The starting design is a 72-residue helical minibinder that lays its first and third helices against an Rrf2 family transcriptional regulator from Verrucomicrobiae. Every structure and outcome here is a prediction, and none rests on a binding measurement.

Target: MRLPLKTEYACQVLAQLALTYAKDGVRQVDDLATAEALSPNYSVQILTALRQAGLVISRRGKNGGYLLAKSPEEITLAEIAIAMEGEQIIESSPGNGGMSAGTVHEAWKRVNEALLESCREIRLSELIAESEDESVDWVI

Starting design: SDEVQYYLLLAVRLMFSVEDDEDLEEFERAINEFTYYLEYGEVENPEIYEEELREFQEALEEIRAEIAARNQ

The two are predicted to dock like this:
């Protein structure tokens, strides 16, 4: 099982927006894309999905851009995953009509709910990158 | 389709950078192209893009009024 790349990238884009939230700062798509090493086209797709989910808003005009709709402390990984993937992060087929198919399906549904519960405990505010604390200059 | 994504990005860039009538004409053209390719492109979940289109049209009218007020 693997977290889809678009959901990982959505977390990265939201972390960038979280960095400027306290200053009421807006971010433009090209700036966000550069910061997270994404293409502008892919970044606008992510921002569109996040805006539709109510996690991001846009401010119009020359000094406009994107910002978080609410505090990074109020946004959970569960909300981000649901915005990008829907409530079935782990998708299980109802089965092939075999005697155990229904029970197996229900077991995986319980795993999905446990995953979402864990994601509800992680806040976007915990994902804010701070370069001085992480020694990011060791690329050489 | 690739064209829908291209004009979405272009409209977003223009929405945040329009300063004058020439920029406004570019923004309106980008919105018109976005609308065209929404109708003729293979788009999954087109209702998402309908809300984006409404936001662009509202932004266009607001910016048009602002530029008109500056030019009097």
């Amino acid at each position: 099982m693997r977290l889809p790349l678009k959901t990982e990238y959505a977390c990265q884009v939201l972390a960038q927006l979280a960095l400027t939230y306290a200053k009421d700062g807006v971010r433009q798509v090209d700036d966000l894309a550069t910061a997270e090493a994404l293409s502008p086209n892919y970044s606008v797709q992510i921002l569109t999905a996040l805006r539709q989910a109510g996690l991001v808003i846009s401010r119009r005009g020359k000094n406009g851009g994107y910002l978080l709709a609410k505090s990074p402390e109020e946004i959970t990984l569960a909300e981000i995953a649901i915005a990008m993937e829907g409530e079935q992060i782990i998708e299980s087929s109802p089965g092939n009509g075999g005697m155990s198919a229904g029970t197996v399906h229900e077991a995986w549904k319980r795993v999905n709910e446990a995953l979402l519960e864990s994601c509800r405990e992680i806040r976007l505010s915990e994902l804010i990158a701070e370069s001085e604390d992480e020694s990011v200059d060791w690329v050489i | 389709s690739d064209e829908v994504q291209y004009y979405l990005l272009l409209a977003v860039r223009l929405m945040f950078s329009v300063e004058d009538d020439e920029d406004l004409e570019e923004f309106e053209r980008a919105i018109n192209e976005f609308t065209y390719y929404l109708e003729y492109g293979e788009v999954e979940n087109p209702e998402i893009y309908e809300e984006e289109l409404r936001e662009f049209q509202e932004a266009l009218e607001e910016i048009r009024a602002e530029i008109a007020a500056r030019n009097q």

On the binder's first helix, Leu8, Leu9 and Val12 gather around target Val44, Arg13 pairs with target Asp30, and Phe16 rests on target Arg60 and Gly64 to Tyr66. Glu19, in the following loop, pairs with target Lys62. The third helix is largely acidic, offering Glu52 to target Arg51, and Glu55, Glu58 and Glu62 to target Arg60. All substitutions are in the binder.

Round 1 combines Arg13→His, Ile48→Gln and Glu62→Gln, and the calculation disfavors it. No reliable pose emerges. The charges that paired with target Asp30 and Arg60 are both removed, which may matter, but the three effects cannot be separated.

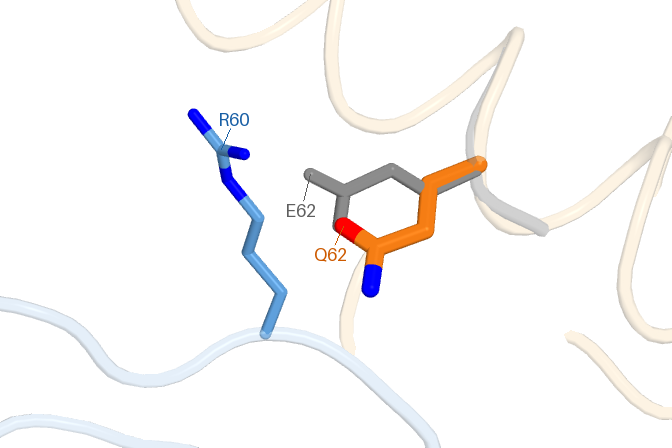
Glu62→Gln near target Arg60, with the variant laid onto the earlier pose; the old side chain is gray, the new one orange and the target blue. In every panel, a dashed line is a polar contact in that particular model; some don't hold up in repeat predictions, and the text doesn't count them.

Round 2 brings Phe16→Glu, Glu51→Tyr and Glu52→Phe, and predicted affinity is about the same. Glu16 hydrogen-bonds to the backbone of target Val29, and Tyr51 to target Arg51, while Phe52 gives up a salt bridge to lie on target Val44 and Thr48. The first helix loses some packing, so gains and losses may cancel. The starting design is retained.

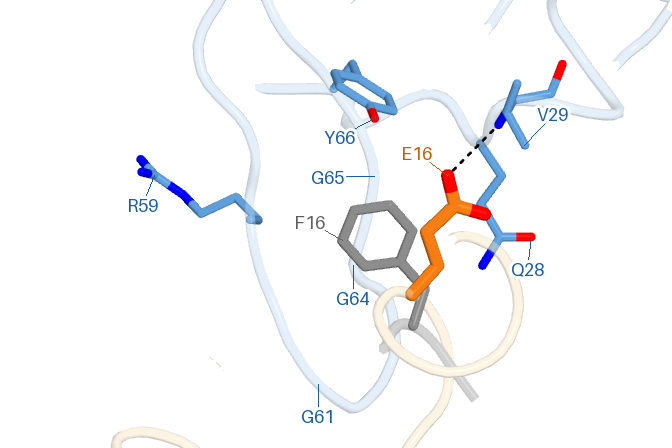
Phe16→Glu with target Gln28, Val29, Gly64, Gly65 and Tyr66.

With Arg13→Gly alone in round 3, predicted affinity is lower, and the binder's placement becomes uncertain. Glycine cannot reach target Asp30 or its neighbors, and its flexibility tends to destabilize a helix; either could contribute.

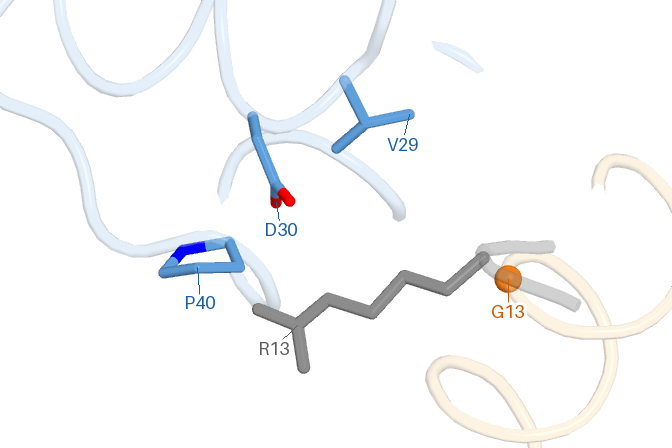
Arg13→Gly with target Val29, Asp30 and Pro40.

Round 4 introduces Leu8→Phe, Ile48→Phe and Glu55→Tyr, which the calculation strongly favors. Phe8 extends from target Val44 to Thr48. Phe48 keeps a backbone hydrogen bond to target Gln52 and adds packing against that residue and Thr48. Tyr55 exchanges a salt bridge for contact with target Arg51 and Arg60, and hydrogen-bonds to target Ser58. Aromatic rings suit the flat guanidinium groups and aliphatic stems of arginines, and broader coverage plausibly explains the joint gain. This becomes the best design so far.

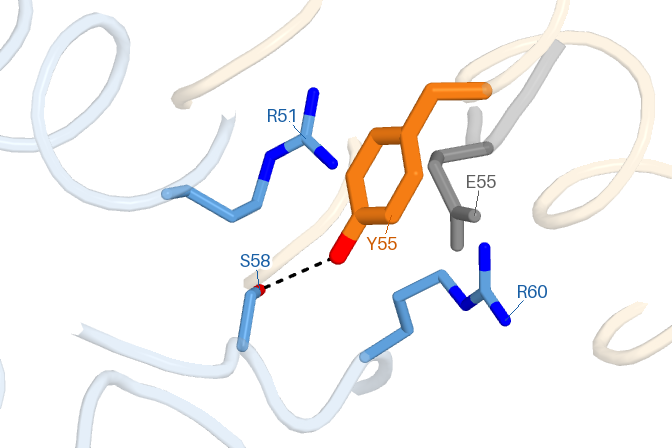
Glu55→Tyr with target Arg51, Ser58 and Arg60.

Round 5 adds Val12→Thr, Arg13→Phe and Arg54→Ala, and predicted affinity is higher. Arg13 has by now left target Asp30 and only grazes Asn41, whereas Phe13 covers the nonpolar patch of target Val29, Pro40 and Val44. Thr12 stays on Val44, and position 54 has no lasting target contact with either residue. The new ring is a likely contributor, though it is not isolated, and all three substitutions are carried forward.

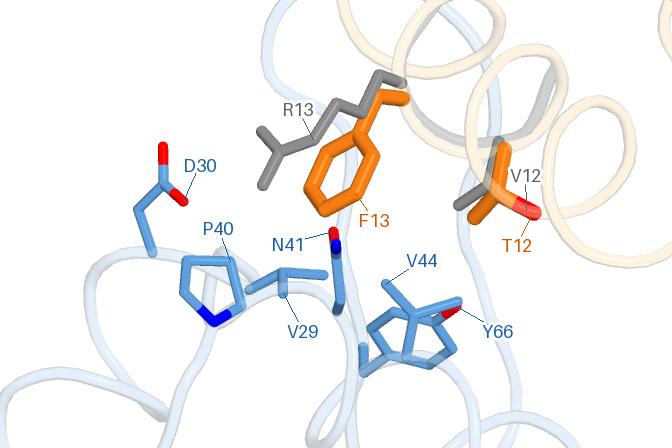
Arg13→Phe and Val12→Thr with target Val29, Asp30, Pro40 and Val44.

Thr12→Tyr, Met15→Thr and Glu58→Trp make up round 6, and predicted affinity is much lower. Tyr12 gains a hydrogen bond to target Tyr66, but the binder's hold on target Arg60 unravels: Met15's packing, Glu58's salt bridge and Tyr55's contacts with it all go. The backbone hydrogen bond from position 15 to target Gly61 also disappears. The set is discarded.

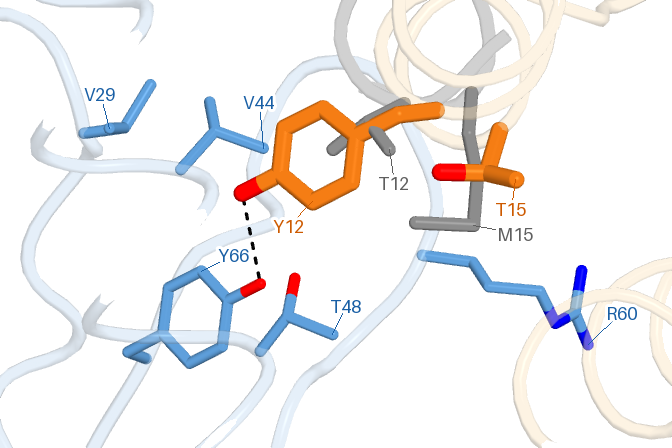
Thr12→Tyr and Met15→Thr with target Val44, Arg60 and Tyr66.

In round 7, Leu9→Met is disfavored by the calculation. Methionine touches target Asn41 and Val44 just as leucine does, but the binder's Phe13 slips off target Pro40. Leucine's branched, less flexible shape may fit this corner more snugly.

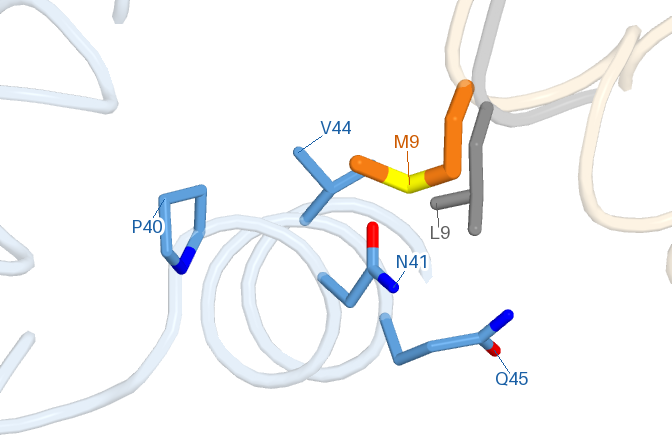
Leu9→Met with target Pro40, Asn41, Val44 and Gln45.

Round 8 tries Tyr55→Trp, and predicted affinity drops sharply. Tryptophan still lies against target Arg51, but loses tyrosine's hydrogen bonds to target Ser58 and Arg60. The Glu58 salt bridge to Arg60 and Met15's backbone bond to target Gly61 go too. The site seems to call for tyrosine's size and hydroxyl, beyond aromatic character alone.

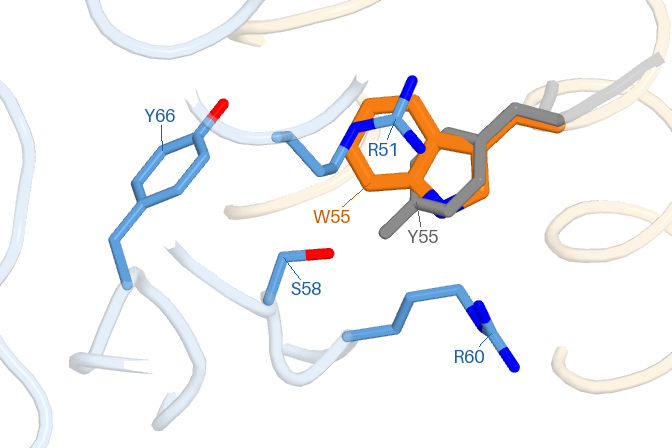
Tyr55→Trp with target Arg51, Ser58, Arg60 and Tyr66.

Gln5→Pro, Phe8→Leu and Tyr55→Asp, together in round 9, are strongly disfavored by the calculation, which finds no dependable pose. Proline can distort a helix, and the other substitutions remove rings that covered target Val44, Thr48, Arg51 and Arg60. Any of these could be responsible.

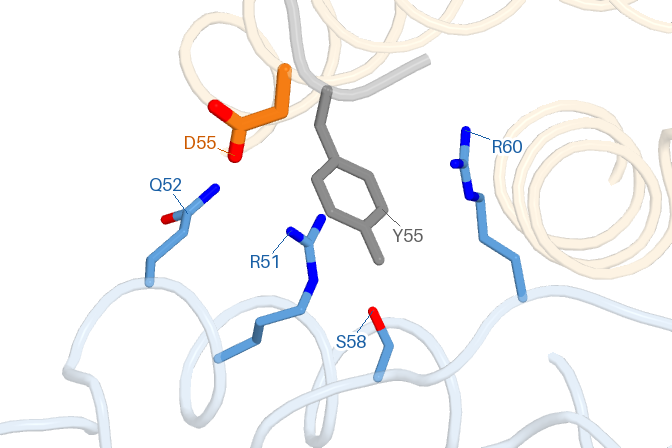
Tyr55→Asp with target Arg51, Gln52, Ser58 and Arg60.

Round 10 tests Thr12→Tyr by itself and gives a far lower predicted affinity. The binding pose is no longer well defined. Valine and threonine both fit against target Val44, so a bulky ring probably crowds this spot. That may also account for part of round 6.

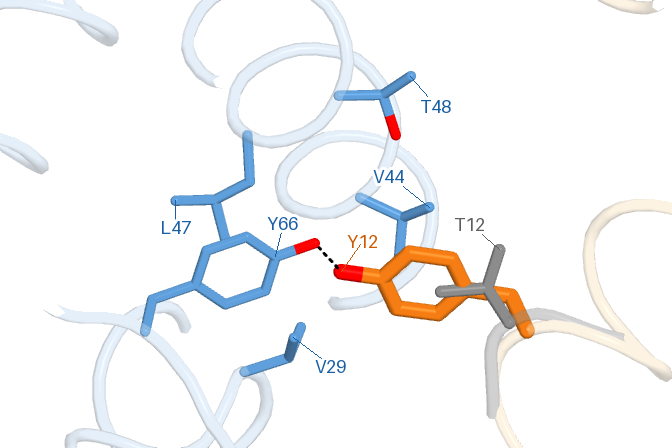
Thr12→Tyr with target Val29, Val44, Leu47, Thr48 and Tyr66.

Glu51→His, in round 11, lowers predicted affinity. Both side chains rest against target Gln52, and the contacts do not explain the difference.

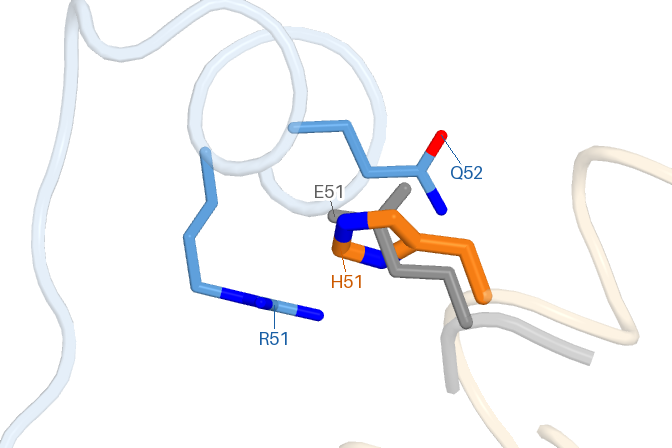
Glu51→His with target Arg51 and Gln52.

Round 12 makes Gln5→Asn, Phe13→Leu and Glu52→Asp, a set the calculation heavily disfavors. Asn5 gains hydrogen bonds to target Asn41 and Gln45, but Leu13 reaches only Val29 of the target's nonpolar patch. Asp52 keeps its polar links to target Arg51 and Gln52 while losing contact with Thr48. The added hydrogen bonds apparently cannot make up for the lost packing.

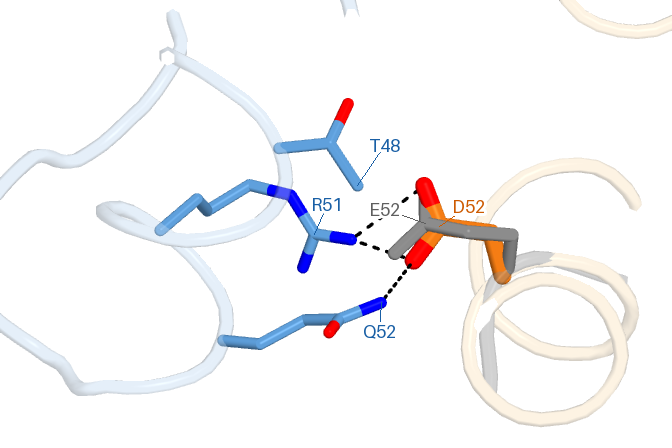
Glu52→Asp with target Thr48, Arg51 and Gln52.

For Leu9→Gln in round 13, predicted affinity is lower. Glutamine retains contact with target Asn41 and Val44 and even hydrogen-bonds to the Asn41 backbone. Like methionine, however, it is more flexible than leucine, and placing its amide beside a valine may cost more than the bond returns.

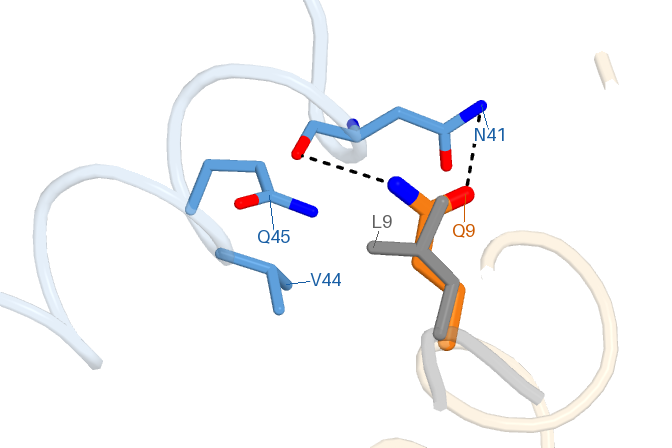
Leu9→Gln with target Asn41, Val44 and Gln45.

Round 14 makes Ile63→Leu, and the calculation favors it. Isoleucine touches target Gly61, whereas leucine settles against Arg60. Moving the side chain's branch outward may improve the fit to that arginine, and leucine is also the better helix former. The variant becomes the best design so far.

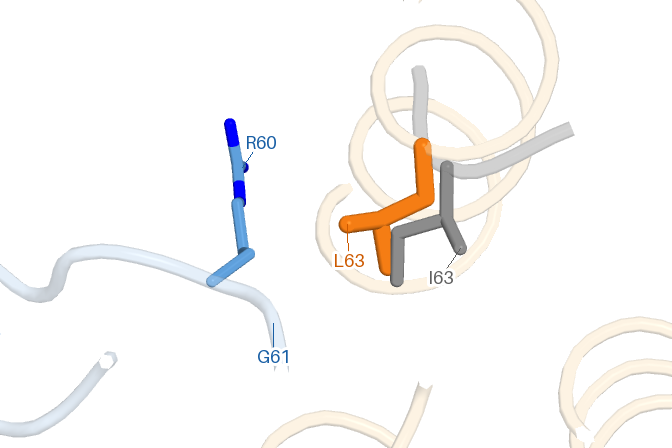
Ile63→Leu with target Arg60 and Gly61.

Thr35→Ala in round 15 leaves predicted affinity essentially unchanged. Neither residue at this position on the second helix engages the target steadily, and threonine stays.

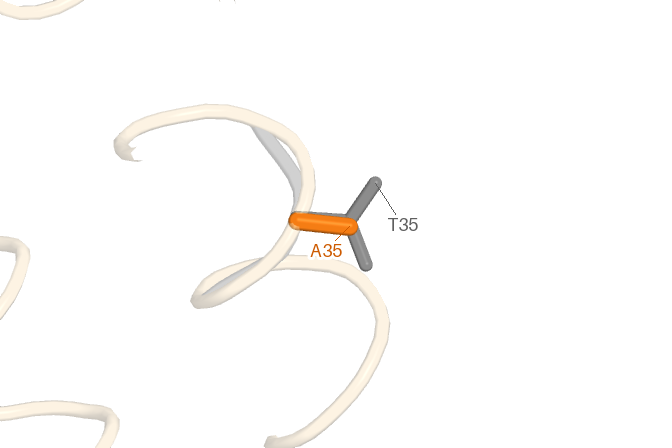
Thr35→Ala, with no target residue close enough to draw.

Round 16 joins Gln5→Leu, Ser17→Ala and Glu51→Asn, and the calculation is indifferent. Leu5 packs against target Gln45, Asn51 hydrogen-bonds to target Gln52, and Ala17 loses a faint touch on target Gly61 and Lys62. These changes appear peripheral, and none is kept.

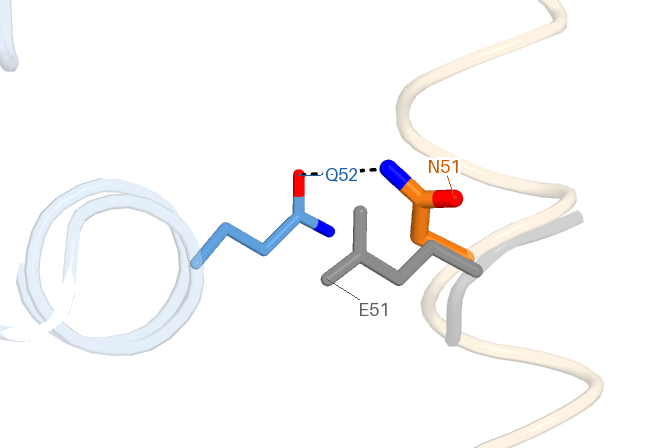
Glu51→Asn with target Gln52.

With Glu19→Asp, Tyr37→Gly and Glu51→Asn in round 17, predicted affinity holds level. The shorter Asp19 still pairs with target Lys62, position 37 has no steady target contact, and Asn51 again bonds to target Gln52. The main interactions survive, but the set is not adopted.

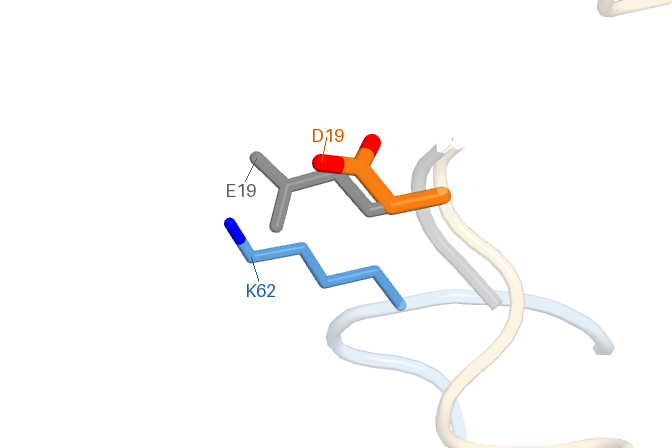
Glu19→Asp with target Lys62.

Round 18 places Asn71→Arg near the binder's C-terminus, with no appreciable change in predicted affinity. Neither side chain has a lasting partner on the target, and asparagine remains.

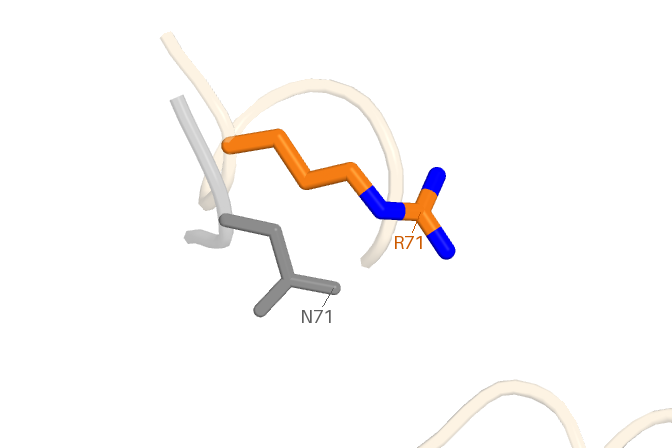
Asn71→Arg, with no target residue close enough to draw.

Round 19 isolates Glu51→Asn, which is neither favored nor disfavored. The hydrogen bond to target Gln52 reappears, but may simply replace bonds to water, so glutamate is retained. Since a neutral residue is tolerated here, loss of charge alone is unlikely to explain the histidine result.

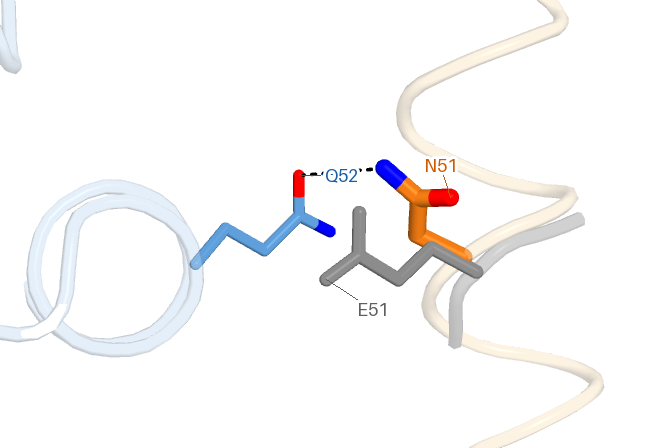
Glu51→Asn with target Gln52.

The best design overall is that of round 14, carrying Leu8→Phe, Val12→Thr, Arg13→Phe, Ile48→Phe, Arg54→Ala, Glu55→Tyr and Ile63→Leu. Its interface is modelled with confidence, and its predicted affinity is far higher than the starting design's.

Final design: SDEVQYYFLLATFLMFSVEDDEDLEEFERAINEFTYYLEYGEVENPEFYEEELAYFQEALEELRAEIAARNQ

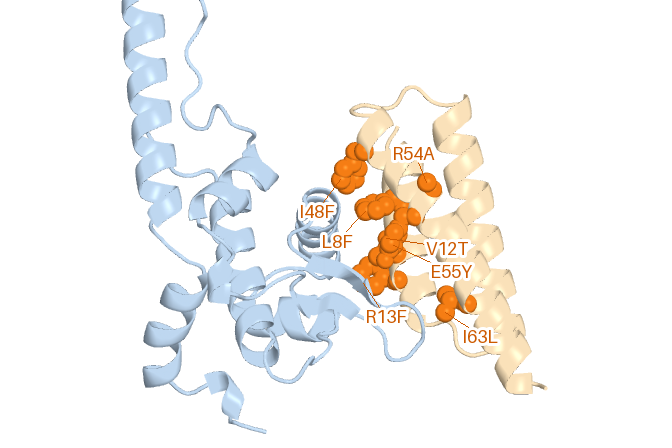
The final complex, with the target pale blue, the binder pale orange and side chains that differ from the start as orange spheres.

Against this target, the predictions favor close packing over the surface from Val29 and Pro40 through Val44 to Thr48. The binder supplies it with phenylalanines at 8, 13 and 48, whose individual shares remain unresolved, leucine at 9, and a small residue at 12.

Around target Arg51, Ser58 and Arg60, the predictions favor tyrosine at binder position 55 and leucine at 63, with glutamates at 52, 58 and 62 complementing the arginines. The binder's Met15 and Phe16 lie along the target's Arg60 to Tyr66 stretch, and either acidic residue at binder position 19 can pair with target Lys62.

The predictions argue against tyrosine at binder position 12, tryptophan at 55, methionine or glutamine at 9, glycine at 13 and histidine at 51. An extra hydrogen bond at the rim brings little predicted benefit, particularly when it comes at the expense of packing.